The target is a bacterial HEPN domain-containing protein.

Target sequence: MNEKIEIVKAWIIKADHDLGTAKITYLHIPEYRDTIAFHCQQAVEKYLKAYLYHLEIVFNKSHDLIYLLDLISQQDLFSKEWYDKASSIQNYSVQLRYPNIVIELSDLEIQNSLKIAKEFRDLIIKKLNYNVEFNPIIN

Starting minibinder sequence: MKEEILDGLADAWYFSRAAAARIRELLKEYDREHGPSPEVDEARRSVHRAWSKIQREIEATYDKVEAL

Modelled complex:
């Protein structure tokens, strides 16, 4: 039964929806910086969860990208550069949950967030060795 | 008083984020000067792990105070 592969693909599809939302929002409403950044972080979270599912590693529900990377690194060690990238974006979901925490975001920081999310996508899809569905928003 | 405590927790969260960023930059400089090693690479990952936990604990504390 390839139920695992279908679940992994479902995670990728949901991650692509987040990244696509971030890219479309940036193109048309770039001033929604917190929303764009949130979706970038959410996309990476789902790409990492897809890979965890592929590796058959159990994980808790979490928005902590470093936690997810640590679990993955038990079987496939991610370099410190990927930890740096994850750390740079992982706090963007916090300000949507905690009204007293505000992160001011520059346009450059948003562009970097989109770049990082795409880099994680490209890496995870390569590691999965799955066929890449065409998505004109992302590709 | 409750709002002041929540503001203090937000400050603590903000300071922990700034500290993580500073430590991250110092470790990158160390790598440039000494070159990578498996021990330093693991130390860098460990620092990320530690600060991520600190941030999550501050957030959890915020939730508890907010529920009062």
């Amino acid at each position: 039964m390839n139920e695992k592969i279908e679940i992994v693909k479902a995670w990728i599809i949901k991650a692509d929806h987040d990244l696509g939302t971030a890219k479309i929002t940036y193109l048309h409403i770039p001033e929604y910086r917190d929303t764009i950044a949130f979706h970038c972080q959410q996309a990476v979270e789902k790409y990492l969860k897809a890979y965890l599912y592929h590796l058959e590693i159990v994980f808790n529900k979490s928005h902590d990208l470093i936690y997810l990377l640590d679990l993955i690194s038990q079987q496939d060690l991610f370099s410190k550069e990927w930890y740096d990238k994850a750390s740079s974006i992982q706090n963007y979901s916090v300000q949507l949950r905690y009204p007293n925490i505000v992160i001011e975001l520059s346009d450059l920081e948003i562009q970097n967030s989109l770049k990082i999310a795409k880099e994680f996508r490209d890496l995870i899809i390569k590691k999965l060795n799955y066929n890449v569905e065409f998505n004109p928003i992302i590709n | 008083m409750k709002e002041e405590i929540l503001d203090g927790l937000a400050d603590a969260w903000y300071f922990s984020r700034a500290a993580a960023a500073r430590i991250r930059e110092l470790l990158k400089e160390y790598d440039r000067e000494h070159g990578p090693s498996p021990e330093v690479d693991e130390a860098r990952r460990s620092v990320h792990r530690a600060w991520s936990k600190i941030q999550r604990e501050i957030e959890a504390t915020y939730d508890k105070v907010e529920a009062l």

Nothing here is measured in an experiment; the structures and the effects on binding are all computational predictions.

Is mutating the binder's tyrosine 62 to arginine good or bad for binding? Very bad, the prediction says. Tyr62, on helix 2, lies against the target's Tyr98 and Asn100 and hydrogen bonds to the latter. The mutant cannot be placed reliably on the target, but a flexible, charged chain is probably a poor substitute for the ring. The starting design remains the template, the best design so far and the one that receives each mutation.

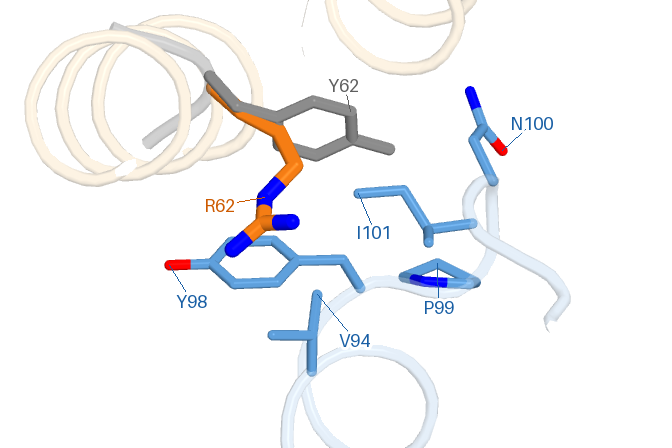
Tyrosine 62 to arginine, laid onto the template's pose, with the old side chain grey, the new one orange and target residues, including Tyr98 and Asn100, blue. Throughout, dashed lines are the polar contacts of just the one model drawn; the description keeps to bonds found in a majority of the models.

Does predicted binding go up, go down or stay flat on changing arginine 45 to tryptophan? Down. Arg45, on helix 2, rests against the target's Leu77 and Tyr83. The mutant has no dependable modelled position, so a poor fit of the bulky ring is only a guess. The template keeps arginine.

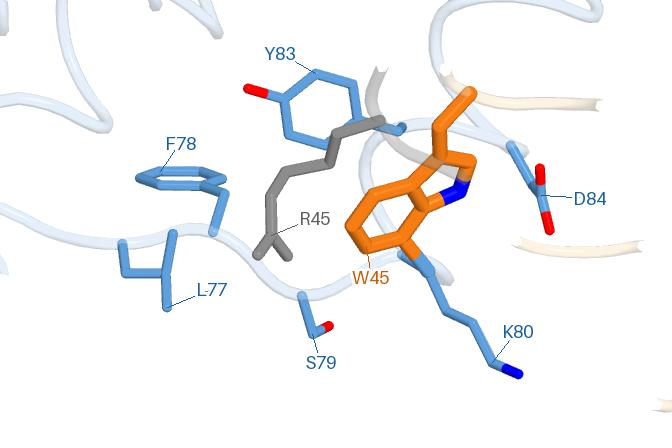
Arginine 45 to tryptophan, with target residues including Leu77, Lys80 and Tyr83.

What consequence does proline 36 to glutamine have for binding? Essentially none is predicted. This binder loop proline only grazes the target's Lys80, whereas glutamine hydrogen bonds to it. Such a bond may gain little over bonds to water, and the mutation is not kept.

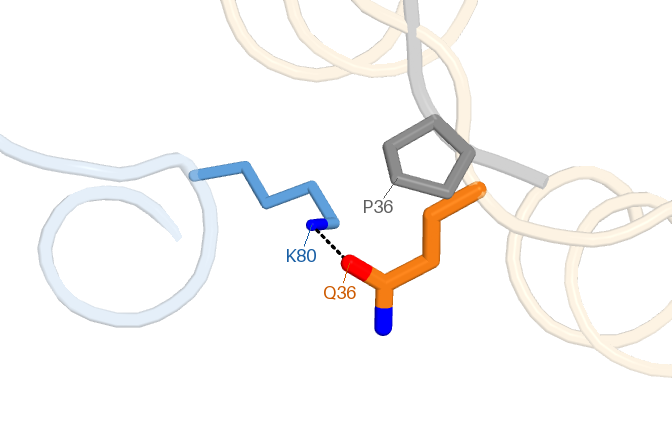
Proline 36 to glutamine, with the target's Lys80.

Does tryptophan 13 to asparagine make the binder stickier? No, it is predicted to be less sticky. From helix 1, Trp13 spreads across the target's Asn91, Val94, Ile101 and Ile103. The mutant's placement is uncertain, but a small polar side chain presumably cannot cover this largely hydrophobic patch. Tryptophan stays.

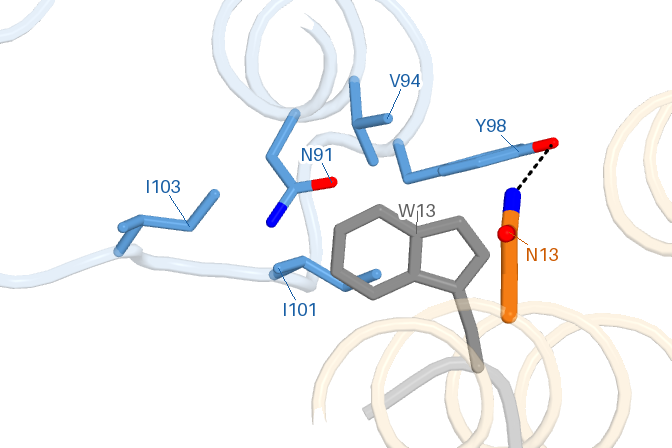
Tryptophan 13 to asparagine, with target residues including Val94, Ile101 and Ile103.

Does glutamate 3 to histidine favour or disfavour binding? Neither, as computed. Glu3, early in helix 1, just brushes the target's Asn100, and histidine finds no lasting partner. The binder's Arg24 gains a hydrogen bond to the target's Ser87 without evident benefit, so the template is unchanged.

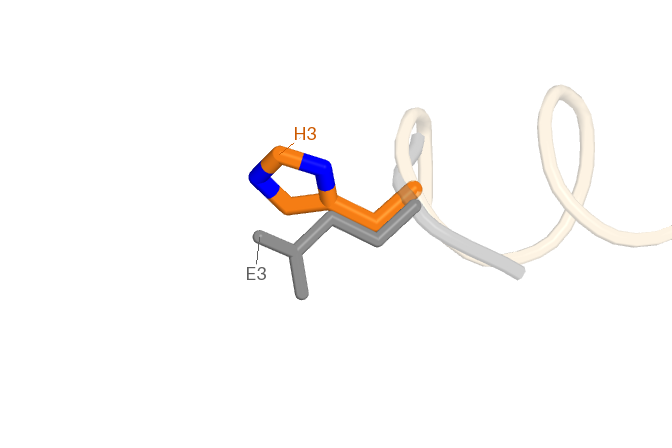
Glutamate 3 to histidine, with no target residue near enough to draw.

Is binding preserved, improved or reduced following histidine 48 to tryptophan? Preserved, in the prediction. His48, on helix 2, sits among the target's Ile66, Tyr83, Asp84 and Ser87, hydrogen bonding to Asp84 and Ser87. Tryptophan keeps most of the packing and the Asp84 bond, and its larger surface may offset the lost Ser87 bond. The template retains histidine.

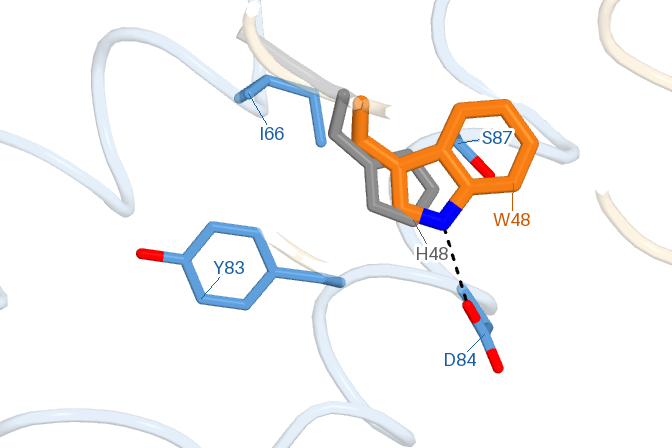
Histidine 48 to tryptophan, with the target's Ile66, Tyr83, Asp84 and Ser87.

Is tyrosine 14 to histidine good or bad for predicted binding? Good. Tyr14, on helix 1, has no consistent contact, while histidine lightly touches the target's Ile101 and Val102. Elsewhere, the binder's Arg24 and Arg45 gain hydrogen bonds to the target's Ser87 and Phe78 backbone, respectively, so the benefit may be partly indirect. This mutant becomes the template.

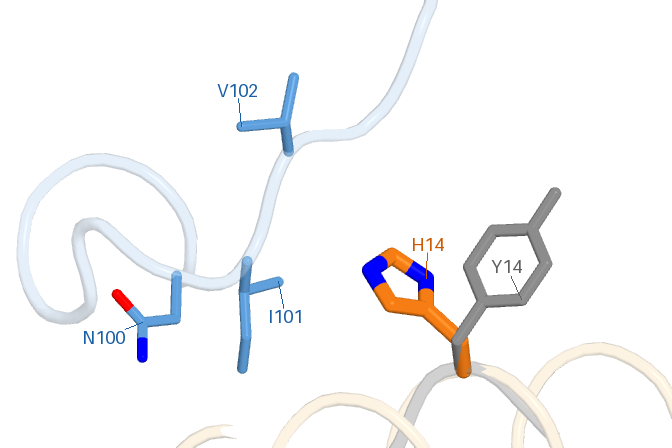
Tyrosine 14 to histidine, with the target's Asn100, Ile101 and Val102.

Up, down or flat: where does tryptophan 51 to lysine send computed binding? Up. Despite its size, Trp51 on helix 2 never settles against the target, whereas lysine hydrogen bonds to the target's Ser87 and Asn91. These polar partners probably explain the gain, though other contacts shift too: the binder's Ala10 and His14 now pack against the target's Ile101, while its Asp7, Arg17 and Arg24 lose contacts. Lys51 is carried forward.

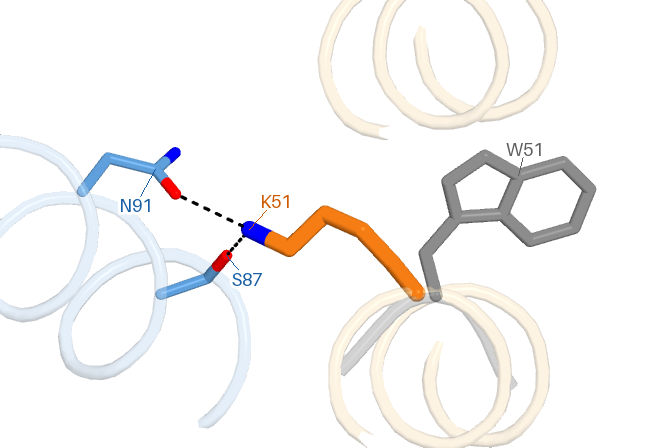
Tryptophan 51 to lysine, with the target's Ser87 and Asn91.

What happens on changing that lysine 51 to leucine? Predicted binding becomes weaker. Leucine's side chain cannot hydrogen bond to the target's Ser87 and Asn91 and, like tryptophan, makes no stable contact. Some helix 1 contacts also revert. The comparison suggests that this site rewards a long side chain with a polar tip, and lysine stays.

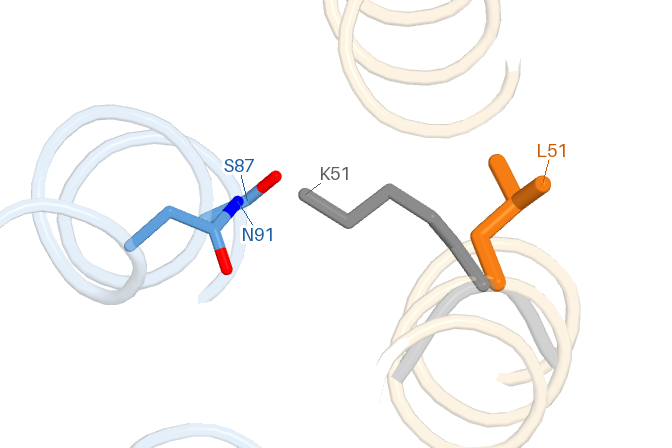
Lysine 51 to leucine, with the target's Ser87 and Asn91.

Does arginine 56 to tyrosine make the binder stickier? No, it is modelled as about equally sticky. Arg56, on helix 2, forms a salt bridge with the target's Asp64. Tyrosine still leans on Asp64 and hydrogen bonds to the backbone of the target's His63, apparently an even trade. The template is unchanged.

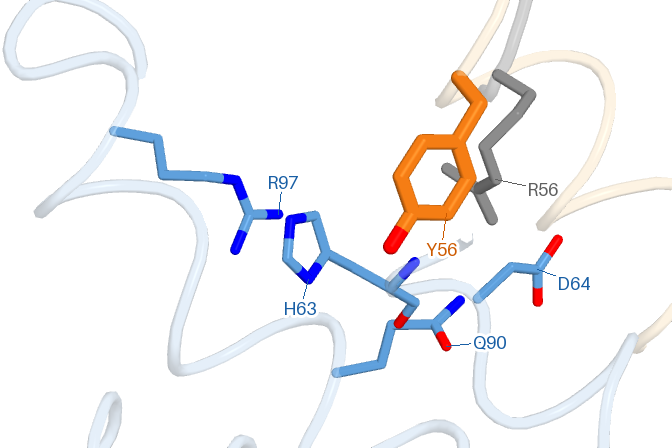
Arginine 56 to tyrosine, with the target's His63, Asp64, Gln90 and Arg97.

Does arginine 56 to asparagine favour or disfavour binding? It favours binding, by prediction. A hydrogen bond to the target's Asp64 replaces the salt bridge and packing. Taken with the tyrosine mutant, this suggests that positive charge is dispensable here and that a compact polar group fits better than a large one. Asn56 joins the template.

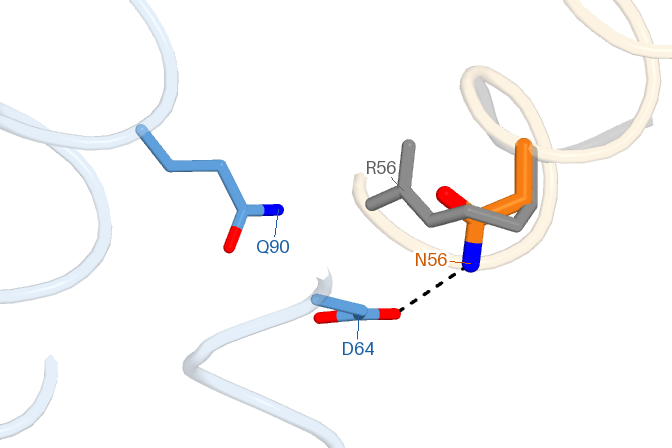
Arginine 56 to asparagine, with the target's Asp64 and Gln90.

Is predicted binding preserved, improved or reduced by arginine 24 to valine? Improved. Arg24, on helix 1, makes a salt bridge with the target's Asp84, which valine scarcely reaches. However, a close approach of like charges between the binder's Arg44 and the target's Lys80 also disappears. Less crowding of positive charge may outweigh the lost bridge. Val24 is carried forward.

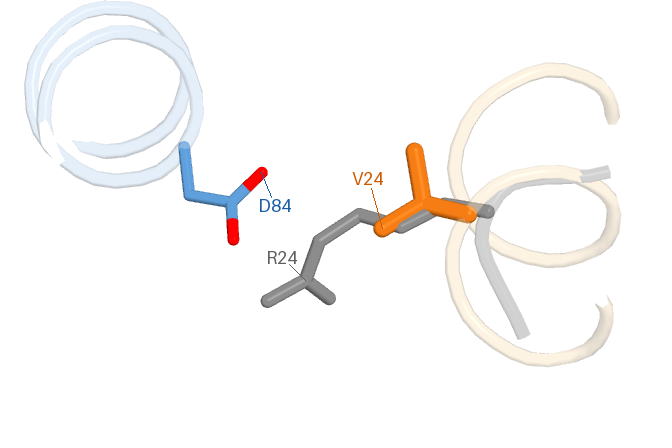
Arginine 24 to valine, with the target's Asp84.

Is alanine 10 to aspartate good or bad for binding? Bad, as computed. Ala10, on helix 1, nestles against the target's Ile101. Aspartate keeps that contact, meets the target's Asn100 and hydrogen bonds to its Val102 backbone. These added contacts do not explain the loss, though partly burying a charge could be costly. Alanine stays.

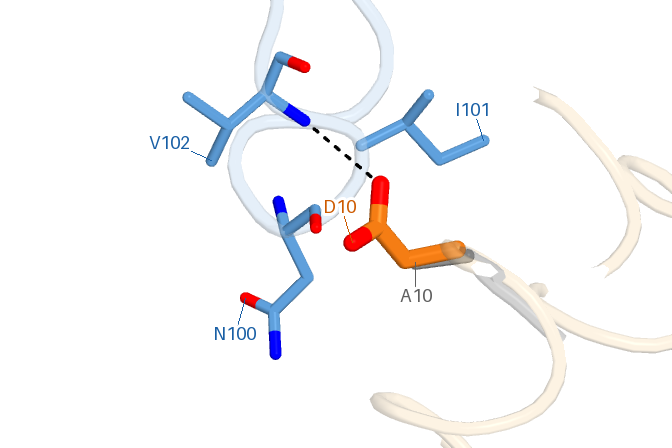
Alanine 10 to aspartate, with the target's Asn100, Ile101 and Val102.

Does lysine 28 to tyrosine move expected binding up or down, or leave it flat? Down. Lys28, on helix 1, only skims the target's Asp84, and tyrosine holds no contact. So small a difference leaves the cause unclear, although longer-range attraction to Asp84 may matter. The template keeps lysine.

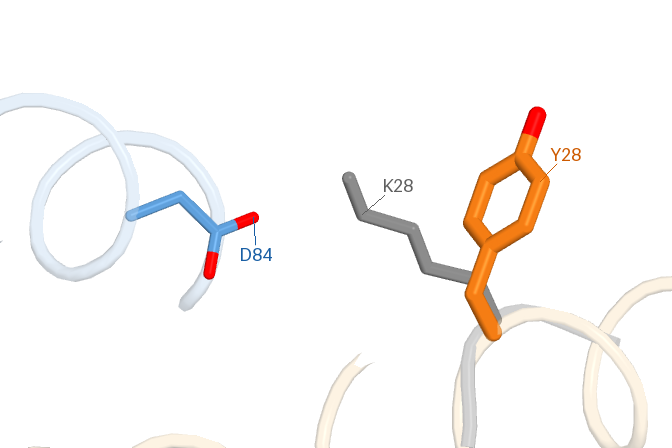
Lysine 28 to tyrosine, with the target's Asp84.

What consequence does tryptophan 13 to methionine have? Binding is predicted to weaken. Methionine holds on to the target's Ile101 but lets go of Asn91, Val94 and Ile103. New hydrogen bonds from the binder's Arg17, Lys51 and Gln55 apparently fail to compensate. Hydrophobicity alone seems insufficient here, and the mutant is set aside.

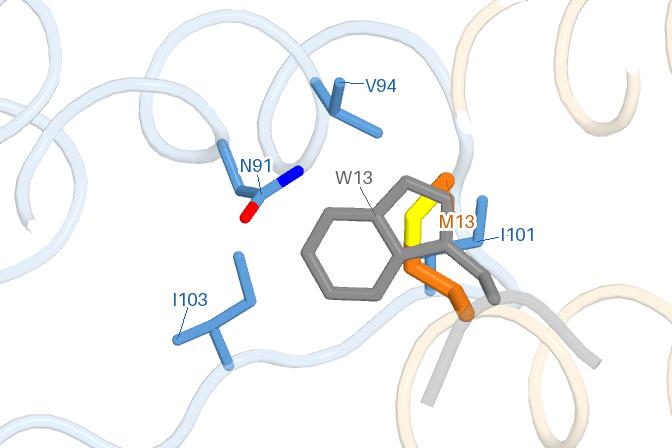
Tryptophan 13 to methionine, with the target's Asn91, Val94, Ile101 and Ile103.

Does tryptophan 13 to phenylalanine make the binder stickier? No, less sticky in the prediction. The smaller ring covers the target's Asn91, Val94 and Ile101 but misses Ile103, which the binder's Arg17 now contacts instead. As with asparagine and methionine, what seems to be missing is tryptophan's breadth. Trp13 remains.

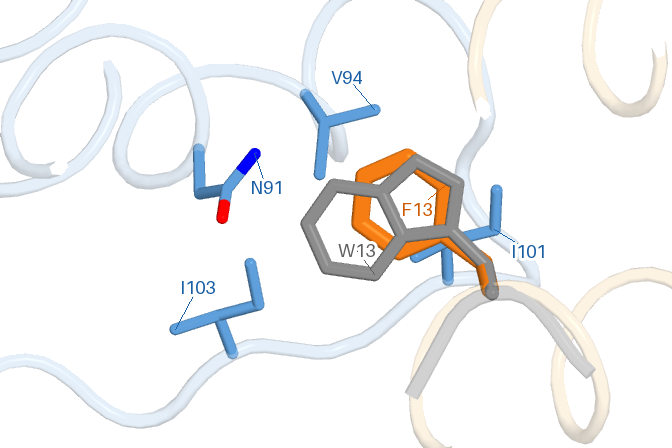
Tryptophan 13 to phenylalanine, with the target's Asn91, Val94, Ile101 and Ile103.

Does arginine 49 to asparagine favour or disfavour binding? It is predicted to disfavour it. Arg49, on helix 2, lies against the target's Asp70 in a salt bridge, which asparagine reduces to a hydrogen bond. The binder's Lys51 and Gln55 gain hydrogen bonds, seemingly without making up the loss. Unlike at position 56, charge or reach appears to matter, so arginine stays.

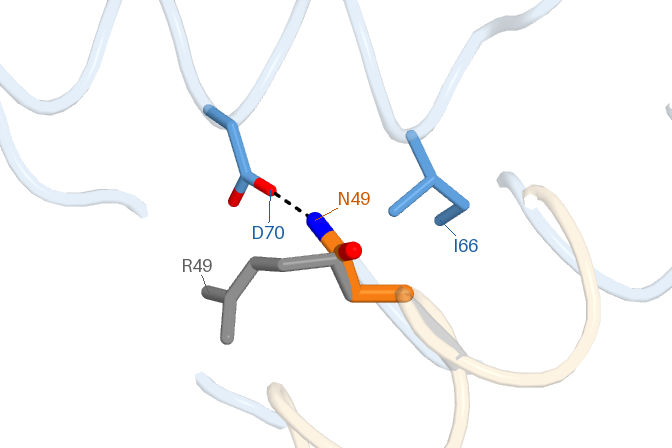
Arginine 49 to asparagine, with the target's Ile66 and Asp70.

The best design overall combines tyrosine 14 to histidine, arginine 24 to valine, tryptophan 51 to lysine and arginine 56 to asparagine. It is predicted to bind far better than the start, through a confidently modelled interface.

Final sequence: MKEEILDGLADAWHFSRAAAARIVELLKEYDREHGPSPEVDEARRSVHRAKSKIQNEIEATYDKVEAL

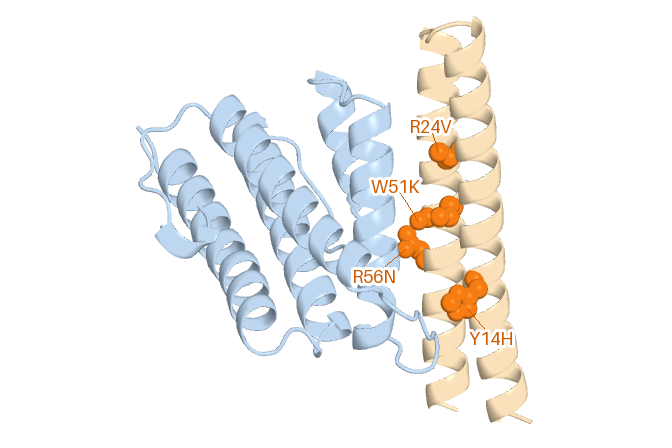
The final complex, with the target pale blue, the binder pale orange and side chains that differ from the start as orange spheres.

What, then, does this target want from a binder? On helix 1, the predictions favour a broad tryptophan at 13 over the target's Val94, Ile101 and Ile103, with a small alanine at 10 and histidine at 14 beside Ile101. On helix 2, they favour tyrosine at 62 against the target's Tyr98 and Asn100, arginine at 45 along its Leu77 and Tyr83, and histidine or tryptophan at 48. The target's polar residues are best matched individually: Asp70 by arginine at 49, Ser87 and Asn91 by lysine at 51, and Asp64 by a compact asparagine at 56. Near the target's Asp84, valine is preferred to arginine at 24, but lysine to tyrosine at 28.

The predictions argue against shrinking the binder's residue 13, putting an acid at 10, shortening 49, placing bulky hydrophobic side chains at 45 or 51 and, above all, trading the tyrosine at 62 for arginine.